The target is the hydrolase YcaC.

Target sequence: MLLQRDKSLLLMVDFQAGLLPVIDGGQEAMNEAAWLGEMACLLEVPVWLTEQSPEKLGGSSASLLACLNDYRLWQKQHFGAMAETEFREALNATGKTQIVLCGTEAHICVLQTGLGLLEAGYELYWLSDASASRRPQEAAFARERACASGAVAVTADMVAYEWLHRCDTALFKEAHQRFLKPRASRPVRFY

Starting binder sequence: NEVEEIIKKRKFTPEEKELFLAELEMFNDIMEERLGSGQISKEEYEEKFQKFLEYILEMIDRRRR

In silico complex, binder last:
């Protein structure tokens, strides 16, 4: 299915300052999540973040949060965010059906959150540019397992263009000038 | 500069200084790319830098108990 911005929510899992230094490609993955999160803010797509045990691992990267103009922050003790009743109920209350998922570690909290979302009947879009683990093959196997379970692998460029939908609007002109064109020549890693 | 004044005024522990500088390096790497590519203006850069300072100082303060 194509992504539609009015049905979409961007969910960023555990981009925490205490975790990122040990993630292979952690800063690069966070940069791509931030880029898409800034686009989401422009397009009025909700951006939610989770933090695993922030009293132990520290909060979300200040660099990431500074990029985002609007977001909602959730703290959890379960690896899968859908196991948290308050989070699950709040997500259902949004009426959003398409979840773009990224974060760290891809094979732990991201995967368990993703499988929980699929079990609950959401359309899950696995963001390949921004889902990283300390070992690259862990991220790759997590993506394969998520996709075998019904997720669709996507890239930030796919998501942005699907949300924009058409190129002849003032919104596209602004997004192209501020986001798409500046990023067009940047090398991007996929996990 | 403003960064050096913050470090001096707050009397960071070595661990706090390490966290602050690591996050600052990450912020600068990201924002210099965005500024150089034209995604943000210098005014936007400065606004995001002040938000960054607010967030990182709050994180450090929470660790101090």
């Amino acid at each position: 299915m194509l992504l539609q911005r009015d049905k979409s929510l961007l969910l960023m899992v555990d981009f925490q300052a205490g975790l990122l230094p040990v993630i292979d490609g952690g800063q690069e993955a966070m940069n791509e999540a931030a880029w898409l999160g800034e686009m989401a803010c422009l397009l009025e797509v909700p951006v939610w973040l989770t933090e695993q045990s922030p009293e132990k691992l520290g909060g979300s990267s200040a660099s990431l949060l500074a990029c985002l103009n609007d977001y909602r922050l959730w703290q959890k003790q379960h690896f899968g965010a859908m196991a948290e009743t308050e989070f699950r109920e709040a997500l259902n209350a949004t009426g959003k059906t398409q979840i773009v998922l990224c974060g760290t570690e891809a094979h732990i909290c991201v995967l368990q959150t993703g499988l929980g979302l699929l079990e609950a009947g959401y359309e899950l879009y696995w963001l390949s540019d921004a889902s990283a683990s300390r070992r690259p093959q862990e991220a790759a196997f997590a993506r394969e397992r998520a996709c075998a379970s019904g997720a669709v692998a996507v890239t930030a460029d796919m998501v942005a263009y699907e949300w924009l939908h058409r190129c002849d609007t003032a919104l596209f002109k602004e997004a192209h000038q501020r986001f798409l064109k500046p990023r067009a020549s940047r090398p991007v890693r996929f996990y | 500069n403003e960064v050096e004044e913050i470090i001096k005024k707050r009397k960071f522990t070595p661990e706090e200084k390490e966290l602050f500088l690591a996050e600052l390096e990450m912020f600068n790497d990201i924002m210099e790319e965005r500024l150089g590519s034209g995604q943000i203006s210098k005014e936007e850069y400065e606004e995001k830098f002040q938000k960054f300072l607010e967030y990182i100082l709050e994180m450090i303060d929470r660790r101090r108990r």

All structures and outcomes described here come from computation, and none rests on a measurement of binding.

## Variant 1: D29N

Binder D29, in helix 2, hydrogen-bonds to target Q27, and D29N swaps its acid for a neutral amide. The variant ranks about level with the starting design, which remains the parent sequence. N29 only grazes Q27, so the original hydrogen bond seems to contribute little.

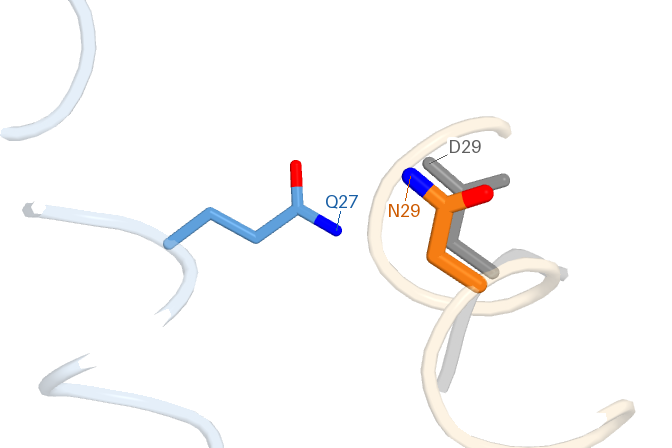
D29N beside target Q27, with the old side chain in gray, the new one in orange and target residues in blue. These views use one predicted model apiece and draw its polar contacts as dashes; the text counts only contacts that most of the models share.

## Variant 2: Q39M, Y55F

Binder Q39, in the loop after helix 2, rests against target R178, F179 and P182. Y55, in helix 3, lies on target A62, L65 and A66 and hydrogen-bonds to Y71. With Q39M and Y55F together, computed binding is essentially unchanged, and neither is kept.

M39 holds R178 and F179 but leaves P182, while F55 retains the packing without the hydrogen bond. Binder E44 also loses its salt bridge to target R178. These polar contacts appear dispensable, although opposing effects could be cancelling.

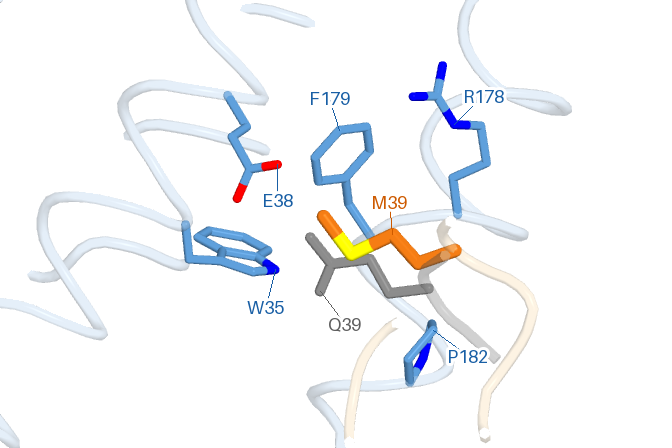
Q39M with target W35, E38, R178, F179 and P182.

## Variant 3: M26R, I30M, M59Q

In binder helix 2, M26 touches target Q27, M30 and S63, and I30 touches target N31. In helix 3, M59 sits against target A17 and G59. The combination of M26R, I30M and M59Q is predicted to bind better and becomes the parent sequence.

R26 lies along target L20, Q27 and M30, binder M30 reaches both N31 and S63, and Q59 stays on G59 while hydrogen-bonding to the backbone of S60. An unbranched methionine may fit more easily than isoleucine, and an amide suits exposed loop backbone, but the gain cannot be assigned to any one change.

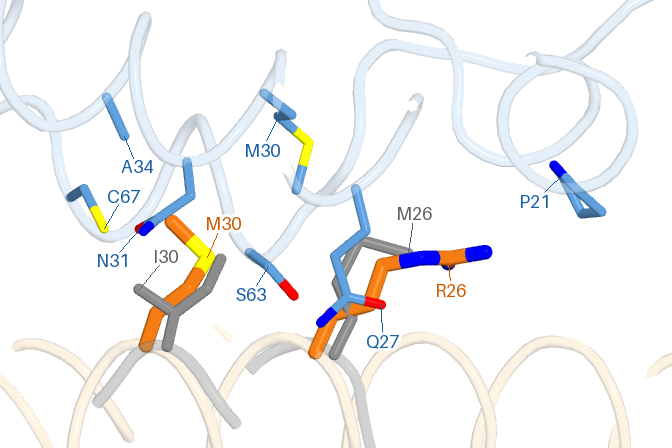
M26R and I30M with target P21, Q27, M30, N31, A34, S63 and C67.

## Variant 4: E23P, M30I

Binder E23, in helix 2, fits against target A17 and S61 and hydrogen-bonds to S61, S63 and the backbone at A62 and S63. E23P replaces it, while M30I restores isoleucine where the binder's methionine meets target N31 and S63. Computed binding falls sharply, and both changes are dropped.

The binder adopts a different pose, with P23 hardly reaching A62 and I30 lying on S63 and A66. Proline lacks the carboxylate and tends to distort helices, making it the likelier cause, though the reversion may contribute.

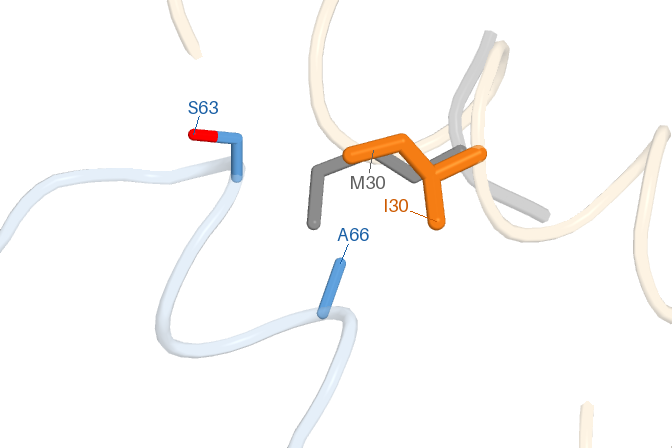
M30I with target S63 and A66, the old binder superimposed on the new pose.

## Variant 5: D29N

In the current parent sequence, binder D29 makes only glancing contact with target Q27. D29N again leaves the ranking about where it was and is not carried forward. N29 is just as loosely engaged, which suggests that the charge here matters little in this background.

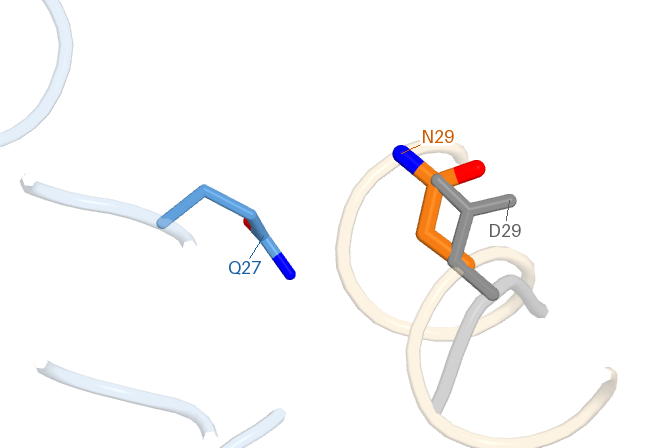
D29N next to target Q27.

## Variant 6: F52Y

F52Y adds a hydroxyl to a ring in binder helix 3 that sits on target A62. The variant underperforms in silico and is set aside. Y52 still meets A62, but binder F27 loses contact with target A66. The hydroxyl gains no hydrogen bond to the target and may disturb the neighboring nonpolar packing.

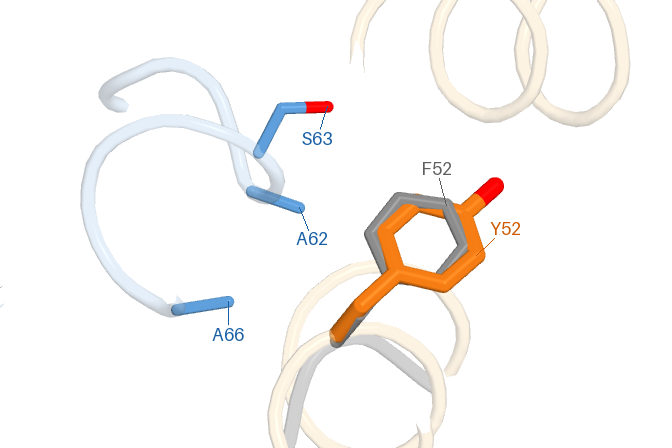
F52Y with target A62, S63 and A66.

## Variant 7: E23I, F52Y, R65F

E23I removes the binder's carboxylate at target S61 to S63, F52Y alters the ring on target A62, and R65F replaces the binder's last residue, which has no stable target contact. This variant ranks far worse, and the parent sequence stands.

No reliable binding pose emerges, so the new contacts cannot be read. F52Y is already unfavorable alone, and isoleucine's inability to form side-chain hydrogen bonds plausibly adds to the damage.

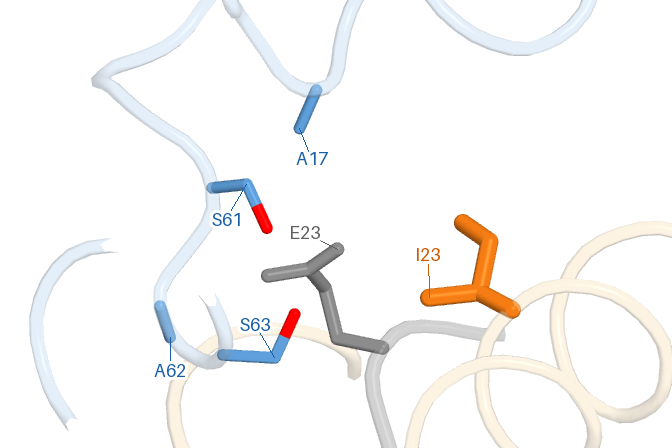
E23I with target A17, S61, A62 and S63.

## Variant 8: Y55I

Y55I puts a smaller, aliphatic side chain where binder Y55 covers target A62, L65 and A66 and hydrogen-bonds to Y71. The change is predicted to improve binding and joins the parent sequence.

I55 retains A62 and L65. Nearby, binder K51 gains a hydrogen bond to the backbone of target L68, and F52 extends onto target S63. Removing the ring may let helix 3 settle more snugly. Losing the hydroxyl is probably not the explanation, since the earlier variant containing Y55F shows no gain.

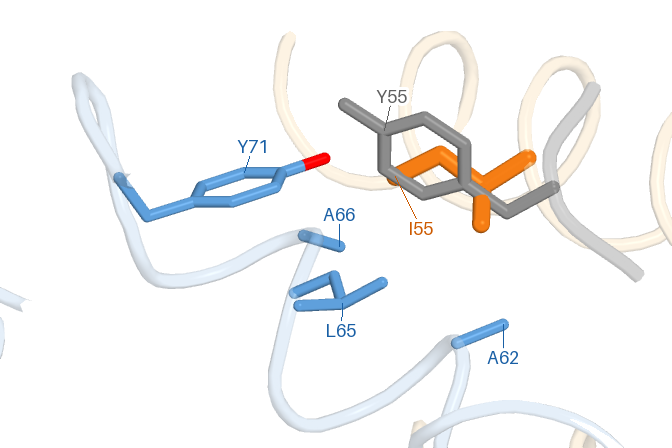
Y55I with target A62, L65, A66 and Y71.

## Variant 9: E23K, R34N

E23K reverses the binder's charge at target S61 to S63. R34N shortens a helix 2 arginine that hydrogen-bonds to target N31 and forms a salt bridge with E38. The pair is predicted to impair binding severely and is discarded.

The binder cannot be placed with confidence. Lysine's side chain cannot accept hydrogen bonds as glutamate's does, which is a likely cause, but the loss of R34 is not separated from it.

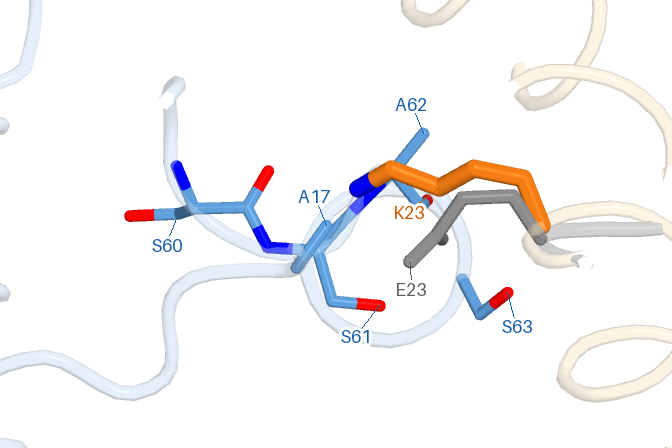
E23K with target A17, S60, S61, A62 and S63, the variant superimposed on the earlier design's pose.

## Variant 10: E23F

E23F alone replaces the binder glutamate that touches target A17 and hydrogen-bonds along S61 to S63. It ranks far below the parent sequence and is not retained.

F23 still contacts A17 and S61, and its backbone still bonds to S63, but the side-chain hydrogen bonds are gone. Binder M30 shifts from target N31 and S63 to target M30, and R26 leaves target L20. Filling the space is evidently not enough: the site seems to need the glutamate's polar tip.

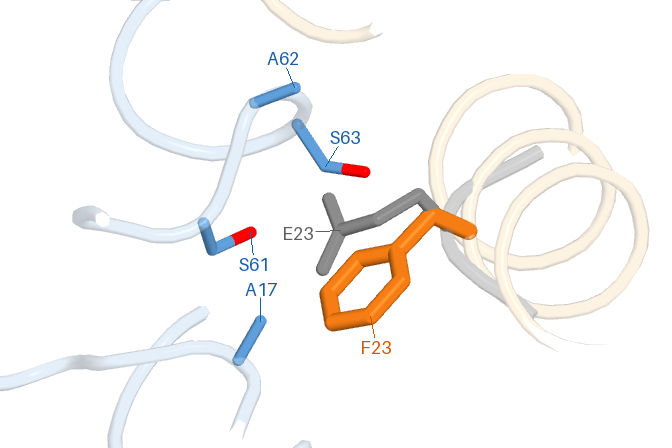
E23F with target A17, S61, A62 and S63.

## Variant 11: E23D, R34I, F52I

E23D shortens the binder's acid at target S61 to S63, R34I removes the arginine paired with target N31 and E38, and F52I replaces the ring over target A62 and S63. Computed binding goes down steeply, so none is kept.

D23 touches A62 without forming hydrogen bonds. I34 lies against target N31, W35 and R186, I52 keeps its predecessor's partners, and binder F27 loses target S63 and A66. Aspartate appears too short despite carrying the same charge, though the other changes may share the blame.

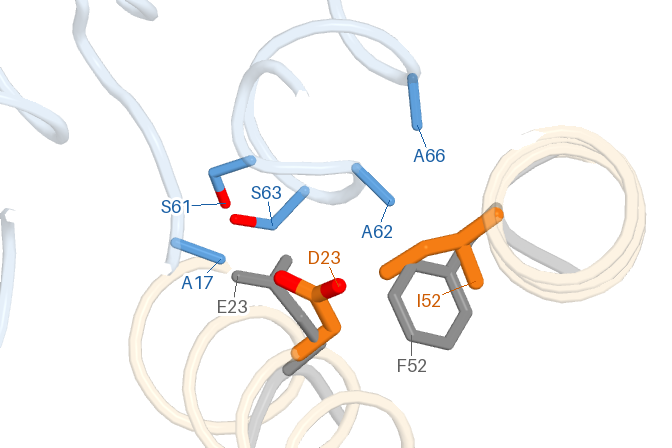
E23D and F52I with target A17, S61, A62, S63 and A66.

## Variant 12: D29N, R34Q

Binder D29 only brushes target Q27, while R34 bonds to target N31 and E38. Made together, D29N and R34Q outperform the parent sequence in silico, and both are carried forward.

N29 now hydrogen-bonds to Q27 and N31, and Q34 hydrogen-bonds to E38. Binder R26 gains a backbone hydrogen bond to Q27, and both R26 and M30 meet target M30. In exchange, R26 leaves L20, and binder E23 and F27 lose their backbone bonds to S63.

Neutral amides may let helix 2 seat better along this polar face. D29N alone makes no difference in earlier backgrounds, which points to R34Q or to cooperation, but R34Q is never tested by itself.

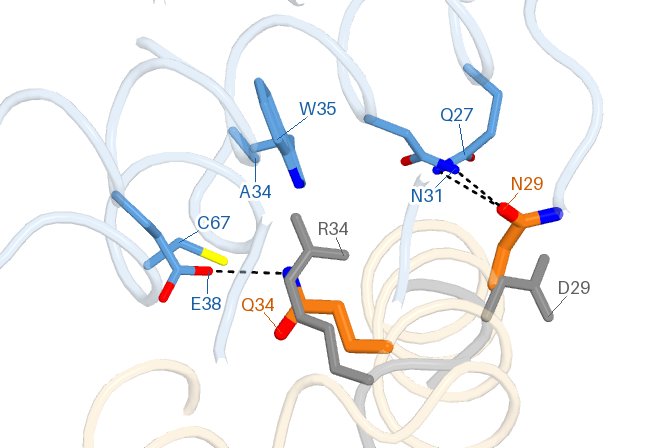
R34Q and D29N with target Q27, N31, A34, W35, E38 and C67.

## Variant 13: E23N, S37A, F52W

Binder E23 now hydrogen-bonds to target S61 and the A62 backbone, S37 at the end of helix 2 touches target P182, and F52 covers target A62 and S63. The variant with E23N, S37A and F52W is predicted to bind worse, leaving the parent sequence in place.

A37 and W52 preserve their positions' contacts, but N23 only skims A17, S61 and A62. The missing hydrogen bonds are the likeliest cause. The penalty is milder than in other variants at position 23, perhaps because binder R26 gains contacts with target L20 and Q27.

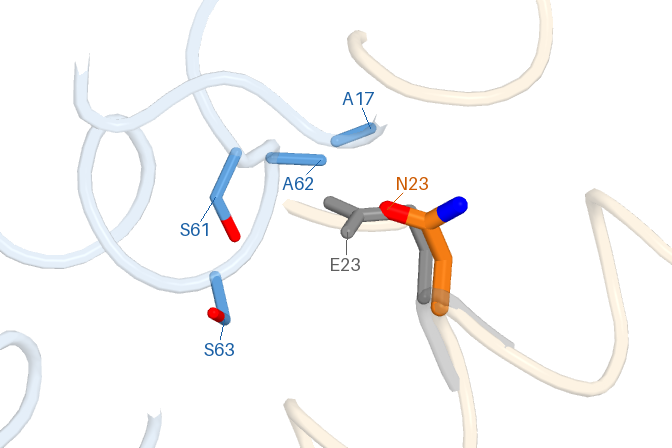
E23N with target A17, S61, A62 and S63.

## Variant 14: M31D

M31D puts an acid in binder helix 2, where methionine makes only slight contact with target C67. The variant ranks much worse and is dropped.

D31 has no lasting target contact, while binder S37 loses target P182 and Q39 loses F179. The methionine's faint contact does not explain so large an effect. It may support the packing between the binder's helices, where a short, charged side chain would be costly.

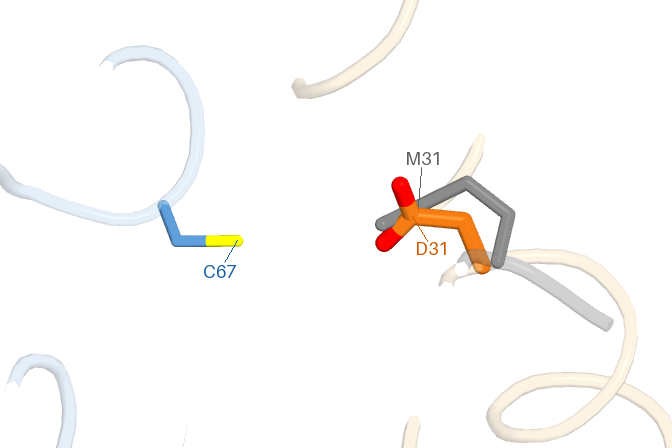
M31D near target C67.

## Variant 15: L19F

L19F enlarges a binder helix 2 residue that just reaches target A17. Predicted binding holds roughly steady, and the parent sequence keeps leucine. F19 rests more fully on A17, and binder E33 picks up target N31, but extra contact at this edge apparently adds little.

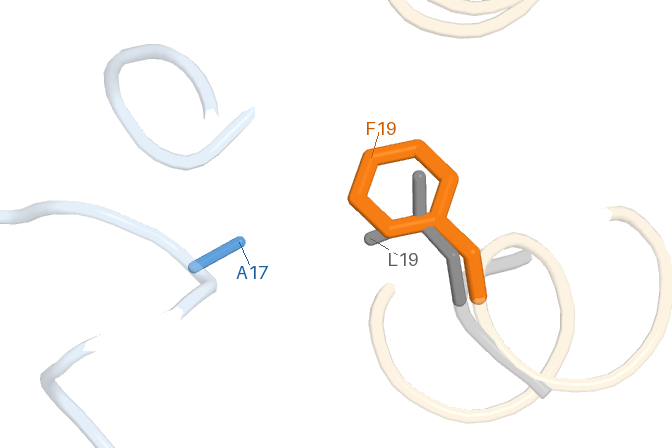
L19F beside target A17.

## Variant 16: E23Q, K48I, K51S

E23Q neutralizes the binder's acid at target S61 and A62. In helix 3, K48I removes a lysine that touches target C67 and forms a salt bridge with E38, and K51S shortens one that lies on target A66 and bonds to the L68 backbone. The variant underperforms badly in silico and is not kept.

Its pose is too uncertain to interpret. Glutamine preserves glutamate's length, so the charge may matter, but losing both lysines could also account for the result.

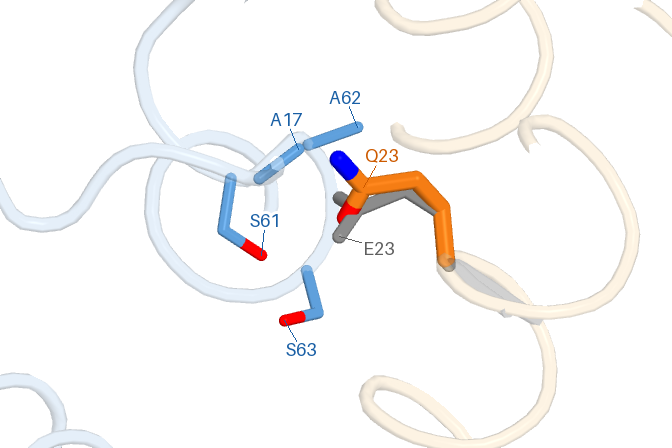
E23Q with target A17, S61, A62 and S63, the variant superimposed on the earlier design's pose.

## Variant 17: M30Y, K51V, Q59F

Binder M30 nestles among target M30, N31, A34 and S63. K51 touches target A66 and bonds to the L68 backbone, and Q59 bonds to the backbone of target S60. With M30Y, K51V and Q59F, computed binding drops heavily, and the parent sequence is unchanged.

Y30 leaves target M30 and S63, reaching C67 and hydrogen-bonding to E38 and the W35 backbone. V51 keeps only A66, F59 lies on G58 and G59, and binder S37 loses target P182. The ring may displace helix 2 while helix 3 loses its bonds to the target backbone, but these effects cannot be separated.

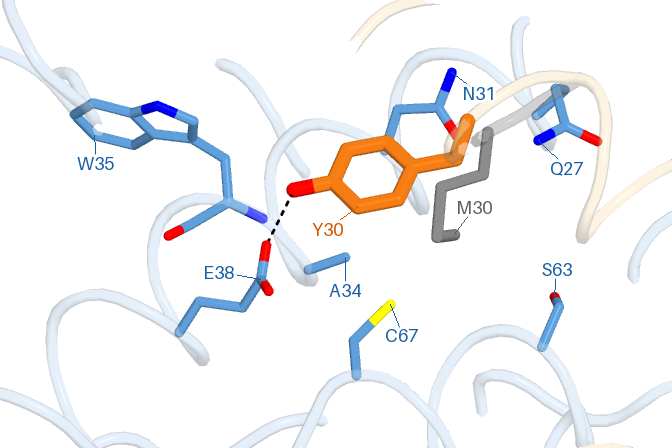
M30Y with target Q27, N31, A34, W35, E38, S63 and C67.

## What the predictions favor

The best design is variant 12, carrying M26R, D29N, I30M, R34Q, Y55I and M59Q. It ranks far better than the starting design and has a confidently predicted interface.

Final binder sequence: NEVEEIIKKRKFTPEEKELFLAELERFNNMMEEQLGSGQISKEEYEEKFQKFLEIILEQIDRRRR

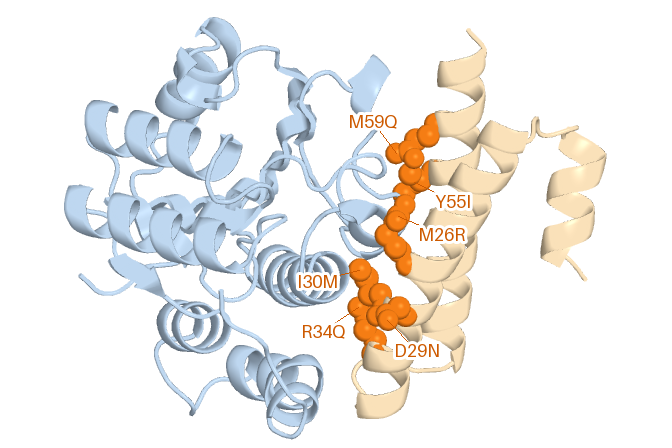
The final complex, with the target in pale blue, the binder in pale orange and side chains that differ from the start as orange spheres.

The predictions most consistently favor glutamate at binder position 23, hydrogen-bonding to target S61 and the adjoining backbone. Every variant that replaces it ranks worse, although only E23F isolates the position.

Over target A62, S63, L65 and A66, they favor nonpolar packing from binder F27, F52, I55 and I56, with isoleucine preferred to tyrosine at 55 and phenylalanine preferred to tyrosine at 52. Binder K51 and Q59 flank this patch with hydrogen bonds to the target backbone, and K48 pairs with target E38.

Along the target helix from Q27 to E38, the favored set is the long, flexible R26 and M30 with the neutral amides N29 and Q34, all supported only in combination. Binder E33, S37 and Q39 extend the interface to target F179, P182 and R186, with no evidence of gain from the changes tried there.

The predictions argue against replacing binder E23, placing an acid at 31 or adding a hydroxyl at 52. Less certainly, they also disfavor a bulky ring at 30 and the removal of the polar side chains at 48, 51 and 59.